Side-chain choices in a minibinder for a Methanosarcina histidine kinase

The target is a sensory transduction histidine kinase from Methanosarcina.

Target sequence: MSSTPESAALANHNGKLAEEIVQALLPGLVYVGADLDAEYMGRPLEIKSCQMVCQASDRGQRPGRFWFRGDQDQALKEEDGYYALVVLDLGNACFFCLAEARELLKDFSGAMTVSWRTIARRVV

Starting binder sequence: MTEKELSLKLTAADIEGIIVVFKAAKKGEGIEETIRRHFAEMKKELTNEEYIRVLEGVARAAKAFGEETEEAERVVREILAEAQ

Backbone model:
Amino acid sequence: MSSTPESAALANHNGKLAEEIVQALLPGLVYVGADLDAEYMGRPLEIKSCQMVCQASDRGQRPGRFWFRGDQDQALKEEDGYYALVVLDLGNACFFCLAEARELLKDFSGAMTVSWRTIARRVV
Amino acid sequence: MTEKELSLKLTAADIEGIIVVFKAAKKGEGIEETIRRHFAEMKKELTNEEYIRVLEGVARAAKAFGEETEEAERVVREILAEAQ
Repeated sequence: MSSTPESAALANHNGKLAEEIVQALLPGLVYVGADLDAEYMGRPLEIKSCQMVCQASDRGQRPGRFWFRGDQDQALKEEDGYYALVVLDLGNACFFCLAEARELLKDFSGAMTVSWRTIARRVV
Repeated sequence: MTEKELSLKLTAADIEGIIVVFKAAKKGEGIEETIRRHFAEMKKELTNEEYIRVLEGVARAAKAFGEETEEAERVVREILAEAQ
């Protein structure tokens, strides 16, 4: 989560960009219900995005990380849902994968971050 | 072709190129041949300006991935230099 107005605006812009990219890459994506929850092929889908690189204050640049919630992950697994994972580089997608939630992450509680590099190793 | 269709085409080209680079690096053999074959085919569907832009993006992604893709990044940057 962002801690400044400038960081919040950037995170909001990147989230909207990721949604647009996923809609373009998955033509079967729909939004259903009053909350406009994403679904793909009748199953729930959660869009996650991260930057290709992020600044580490003392160590220069690191691969960006996806942030996962344990309760969300559990709900997706129970419904045979998907993650759509987008990596952004200067406003363009540089990596994308559609993954079944049951296959992407081991069960966990609380919150977990995973670098896009780790994800790419798992799915490529 | 519309602006949206062109943007999607370049996004798909970026993703495909990056995946080829990661797969070639993971395999560890025939890295240059695999990458050059892929980009030679991709070049047929892009203008030279689009091709250069895709190569630049793929090179940045290979660099960001780290040491595992160092040789693949070098190959992509050689292809980029040849296209300019």

Every structure and outcome here comes from computing and comparing predicted complexes, and none is measured.

Candidate 1 changes the binder's phenylalanine 22 to leucine in helix 1 and alanine 64 to aspartate in helix 3. Its predicted grip loosens greatly compared with the template, meaning the best design so far, here the starting binder. In the template, Phe22 rests against target Phe95, Trp116, Ala120 and Val124, and Ala64 against target Met52. The variant cannot be placed reliably, so contacts cannot tell us which mutation is responsible.

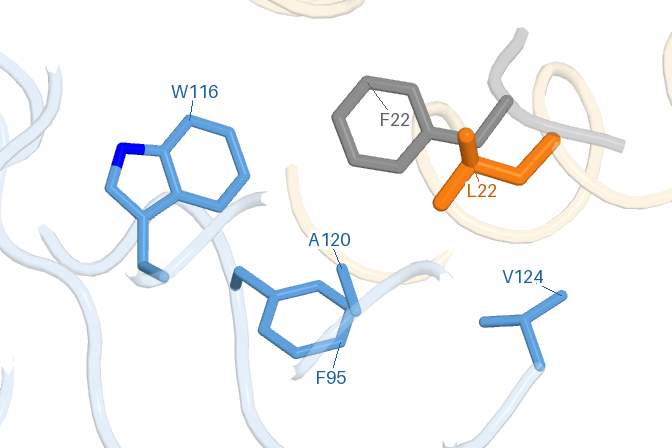
Phenylalanine 22 to leucine, with the old side chain gray, the new one orange, and target Phe95, Trp116, Ala120 and Val124 blue. Dashes in these pictures mark polar contacts in a single prediction; only those that persist from model to model count as bonds in the text.

Candidate 2 changes phenylalanine 65 to serine in helix 3, and modelled binding deteriorates sharply. Binder Phe65 lies against target Trp116 and Arg117, with a backbone hydrogen bond to the latter. The variant has no dependable pose, but a small polar side chain plausibly leaves that surface poorly covered.

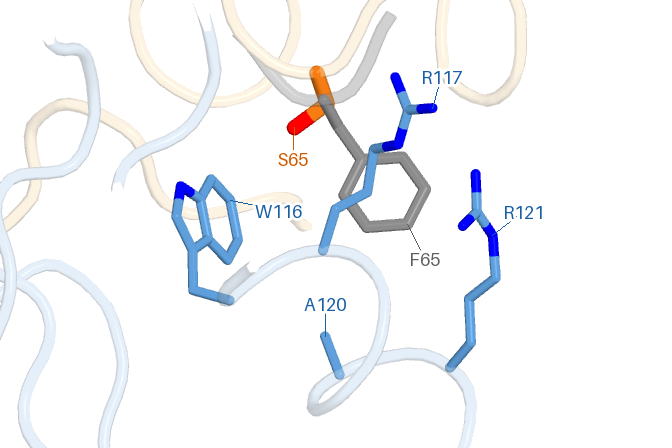
Phenylalanine 65 to serine, overlaid on the template's pose, with target Trp116, Arg117, Ala120 and Arg121.

Candidate 3 changes isoleucine 15 to phenylalanine in helix 1 and glutamate 68 to glutamine in a loop. All told, it is predicted to bind much more weakly. Binder Ile15 meets target Phe95 and Phe96, while binder Glu68 forms a salt bridge with target Arg121. Crowding or the lost charge could be responsible, though the variant's placement is too uncertain to say.

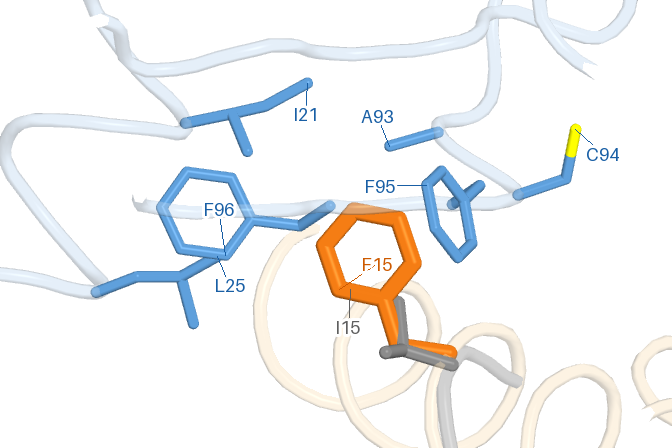
Isoleucine 15 to phenylalanine, with target Ile21, Leu25 and Ala93 through Phe96.

Candidate 4 changes aspartate 14 to threonine in helix 1. Relative to the template, it is expected to bind far better, and it becomes the new template. Asp14 only grazes target Ala93; Thr14 also brushes target Cys94, and binder Ile15 now reaches Ala93. Such modest gains suggest that the main benefit is removing a charge, which is costly to shield from water, from beside a nonpolar strand.

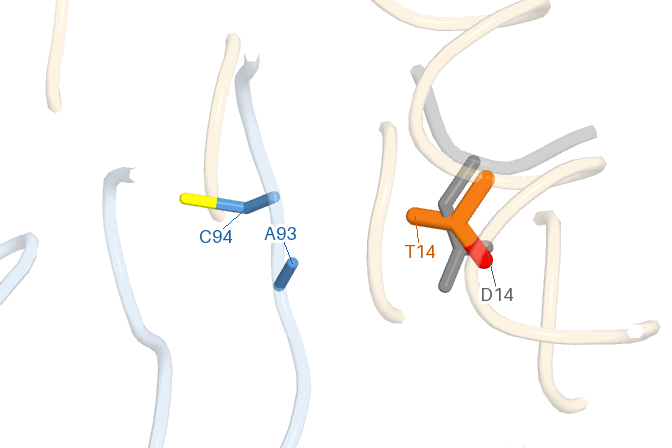
Aspartate 14 to threonine, beside target Ala93 and Cys94.

Candidate 5 changes phenylalanine 22 to tyrosine. Owing to this mutation, the modelled complex weakens greatly, and the template stands. The ring keeps target Val124 and gains Arg121 but leaves Phe95, Trp116 and Ala120, while binder Ile18 loses target Cys94. The added hydroxyl probably suits this hydrophobic patch poorly and displaces the ring.

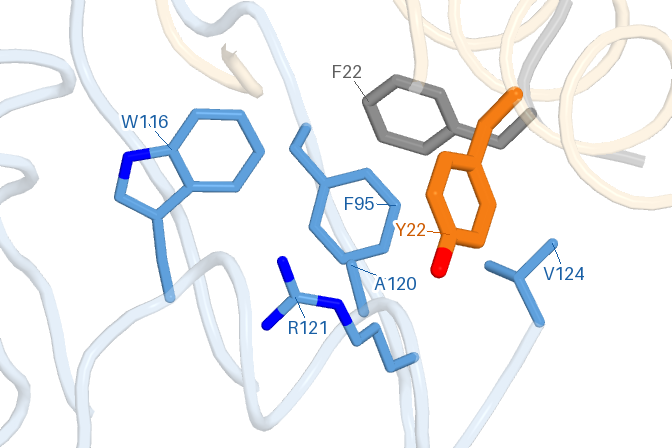
Phenylalanine 22 to tyrosine, with target Phe95, Trp116, Ala120, Arg121 and Val124.

Candidate 6 changes arginine 60 to asparagine in helix 3. The predicted grip loosens, so arginine stays. Arg60 forms a salt bridge with target Asp89, whereas the shorter, neutral Asn60 merely skims target Met52 and Asp89. Losing the charge pair is the likely cost, although binder Ile15 also slips off target Ala93.

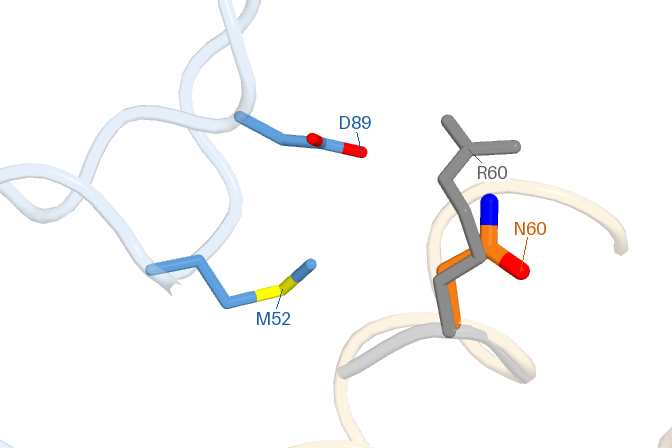
Arginine 60 to asparagine, near target Met52 and Asp89.

Candidate 7 changes threonine 14 to tyrosine and arginine 60 to lysine. Computed binding deteriorates sharply, and neither is kept. Lys60 preserves the bridge to target Asp89 and leans on Met52, while Tyr14 only grazes target Ala93. These contacts do not explain so large a loss.

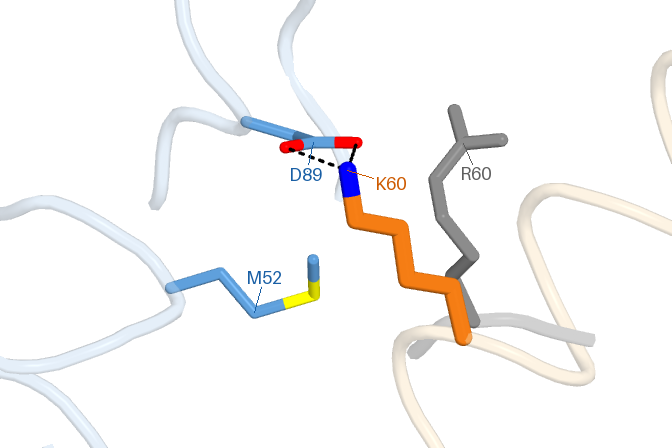
Arginine 60 to lysine, near target Met52 and Asp89.

Candidate 8 changes threonine 11 to tyrosine and lysine 26 to methionine, both in helix 1. All told, it is predicted to bind far more weakly and is set aside. Tyr11 keeps threonine's contact with target Ala93, adding Ile21, Asn92 and a hydrogen bond to the Gly91 backbone. Met26 trades lysine's hydrogen bond to the target Val124 backbone for packing against Arg121 and Val124. The loss has no evident cause here, a reminder that extra contacts need not mean a better fit.

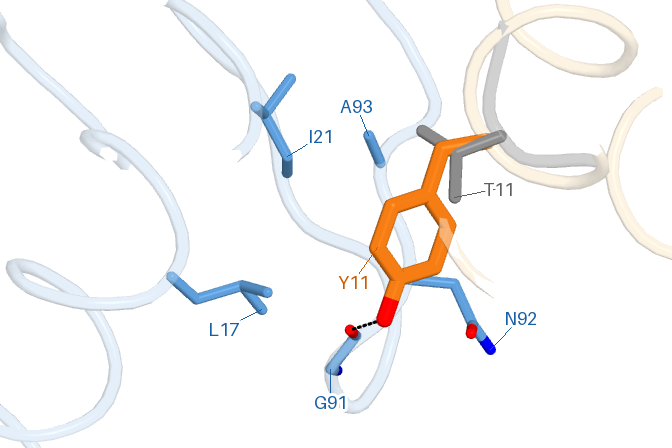
Threonine 11 to tyrosine, with target Leu17, Ile21, Gly91, Asn92 and Ala93.

Candidate 9 changes phenylalanine 22 to leucine on its own. Relative to the template, it is expected to bind better, and it is carried forward. Leu22 keeps target Phe95 and Val124 while giving up Trp116 and Ala120. Binder Thr11 gains a hydrogen bond to target Asn92, and binder Thr14 replaces Ile18 against target Cys94, though binder Lys26 loses its hydrogen bond. A smaller hydrophobic side chain may let the helix settle differently. This casts suspicion on Asp64 in candidate 1, although that binder also lacked Thr14.

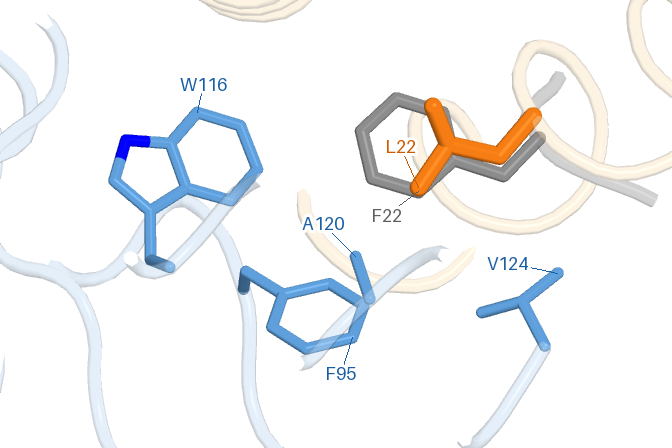
Phenylalanine 22 to leucine, with target Phe95, Trp116, Ala120 and Val124.

Candidate 10 changes arginine 60 to threonine and alanine 64 to methionine. Owing to the pair, the modelled complex weakens greatly, and both are dropped. Thr60 retains target Met52 but loses Leu90 and the Asp89 bridge. Met64 leaves alanine's spot on Met52 for target Val53, Arg62, Pro63 and Trp116, while binder Ile15 loses target Ala93 and Phe96. The missing charge and a shift forced by added bulk may both contribute.

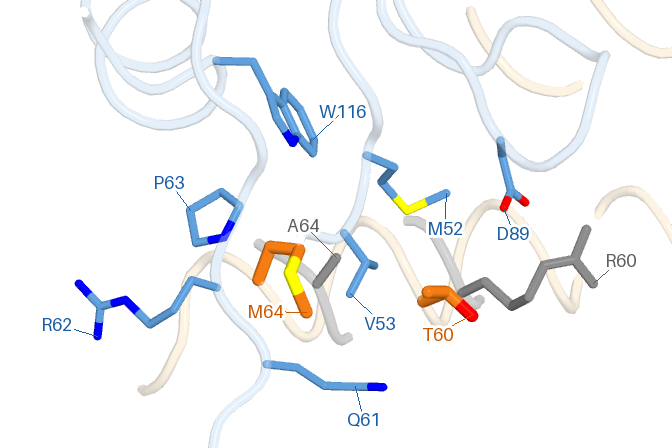
Alanine 64 to methionine and arginine 60 to threonine, with target residues including Met52, Val53, Asp89 and Trp116.

Candidate 11 changes threonine 14 to leucine. The predicted grip loosens, so threonine remains. Either side chain sits against target Cys94, but with leucine, binder Thr11 loses its bond to target Asn92, and binder Ala61 leaves Cys94 as Ile18 returns to it. Position 14 seems to need compactness as well as neutrality.

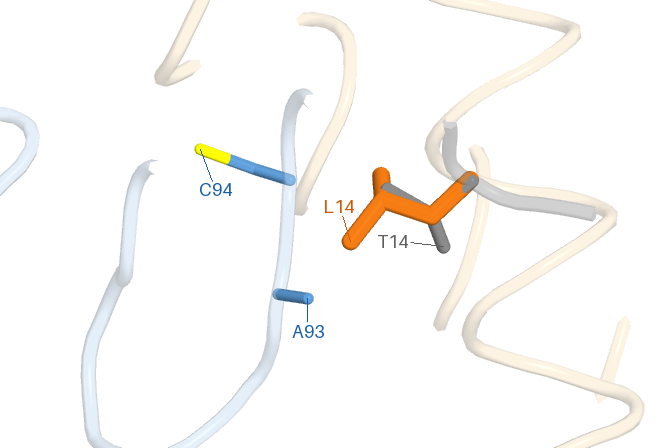
Threonine 14 to leucine, beside target Ala93 and Cys94.

Candidate 12 changes isoleucine 18 to phenylalanine and isoleucine 19 to glutamine, both in helix 1. Computed binding improves, making this the template. Ile18 only brushes target Cys94 and Phe95, whereas Phe18 packs against Phe95 and Trp116. Gln19 retreats from isoleucine's firmer contact with Phe95, and binder Lys26 regains its bond to target Val124. The new aromatic packing is an appealing explanation, but neither mutation is tested alone.

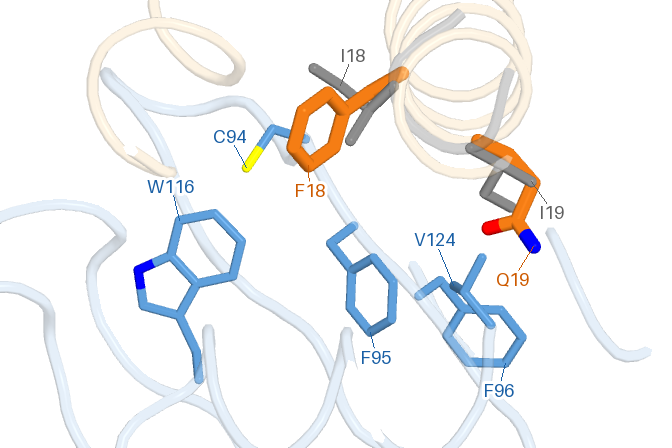
Isoleucine 18 to phenylalanine and isoleucine 19 to glutamine, with target Cys94 through Phe96, Trp116 and Val124.

Candidate 13 changes isoleucine 15 to threonine and phenylalanine 65 to alanine. All told, it is predicted to bind about the same, and the template stands. Thr15, branched like isoleucine, still covers target Ala93 through Phe96. Ala65 loses packing against target Trp116, Arg117, Ala120 and Arg121 but keeps the backbone bond to Arg117. Perhaps binder Phe18, absent from candidate 2, now covers enough of Trp116 to make the ring at 65 dispensable.

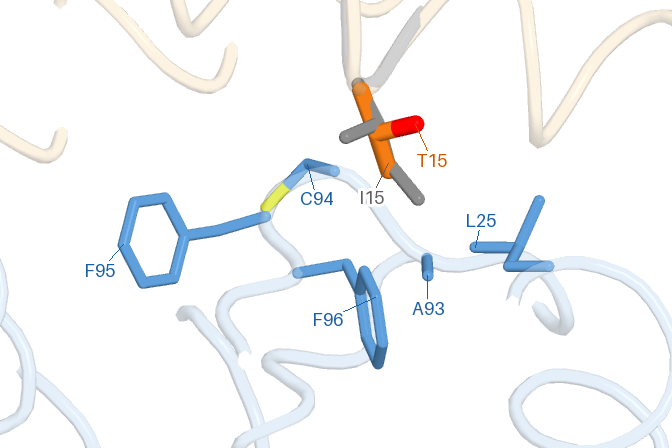
Isoleucine 15 to threonine, with target Leu25 and Ala93 through Phe96.

Candidate 14 changes leucine 8 to valine in helix 1 and lysine 26 to glutamine. Relative to the template, it is expected to bind similarly and is not adopted. Val8 keeps target Ala24 but loses Ile21, and Gln26 hydrogen bonds to the target backbone at Arg121 instead of Val124. These outlying positions appear to tolerate modest changes.

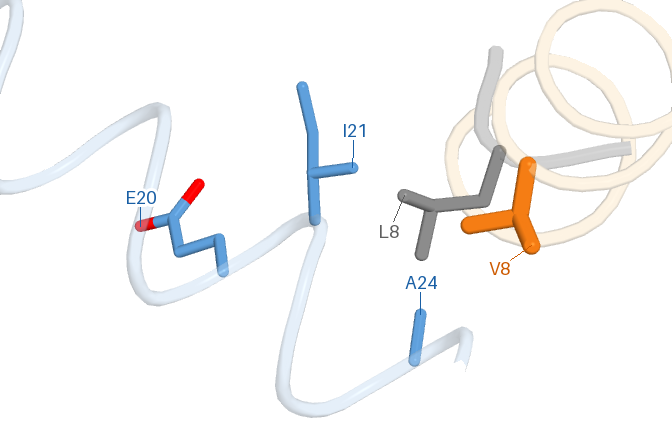
Leucine 8 to valine, near target Glu20, Ile21 and Ala24.

Candidate 15 changes lysine 26 to glutamate. With this mutation, the modelled complex holds about as before, and the template is unchanged. Glu26 loses the hydrogen bond and only skims target Val124, suggesting that neither that bond nor the positive charge contributes much.

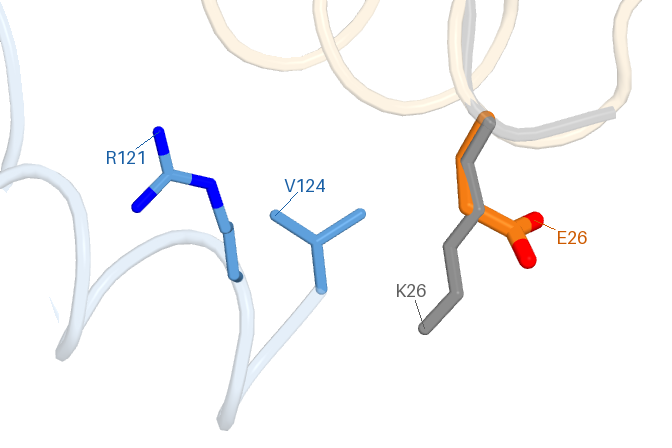
Lysine 26 to glutamate, near target Arg121 and Val124.

Candidate 16 changes lysine 26 to isoleucine. The predicted grip neither tightens nor loosens appreciably, so lysine stays. Ile26 rests on target Arg121 instead of Val124, and binder Leu22 shifts from target Phe95 to Ala120. This edge of the interface apparently allows several comparable arrangements.

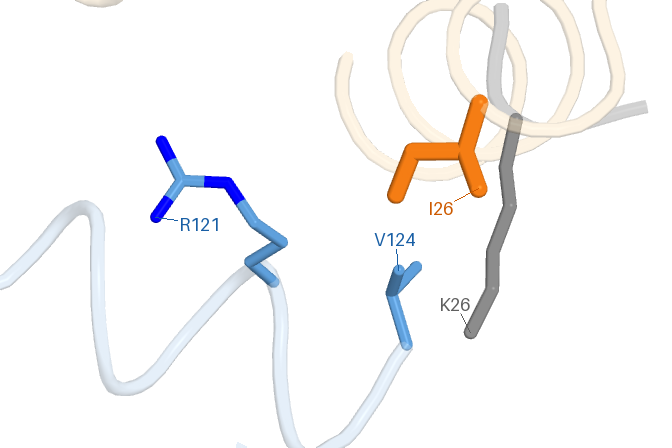
Lysine 26 to isoleucine, near target Arg121 and Val124.

The best design overall is candidate 12, carrying Thr14, Phe18, Gln19 and Leu22. Its interface is confidently modelled, and it is predicted to bind far better than the starting binder.

Final binder sequence: MTEKELSLKLTAATIEGFQVVLKAAKKGEGIEETIRRHFAEMKKELTNEEYIRVLEGVARAAKAFGEETEEAERVVREILAEAQ

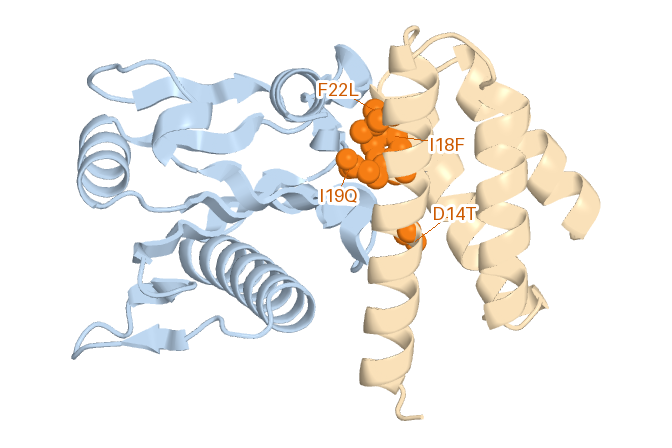
The whole final complex, with the target pale blue, the binder pale orange and side chains that differ from the start as orange spheres.

The predictions favor a binder whose first helix lays uncharged, well-sized side chains over target Ala93 through Phe96, Trp116 and Val124. That means compact threonine at binder position 14, a branched residue at 15, phenylalanine at 18 (tested only with Gln19) and leucine at 22. Further along the binder, they favor Arg60 opposite target Asp89, and the best design retains small Ala64 against target Met52, Phe65 against target Trp116 and Arg117, and Glu68 opposite target Arg121.

Binder position 26 accepts varied chemistry. The predictions argue against aspartate or bulk at 14, tyrosine at 22, losing the positive charge at 60 and, at least in the starting binder, serine at 65. Larger residues at 11, 15 and 64 also deserve caution, though each is tested only alongside another mutation.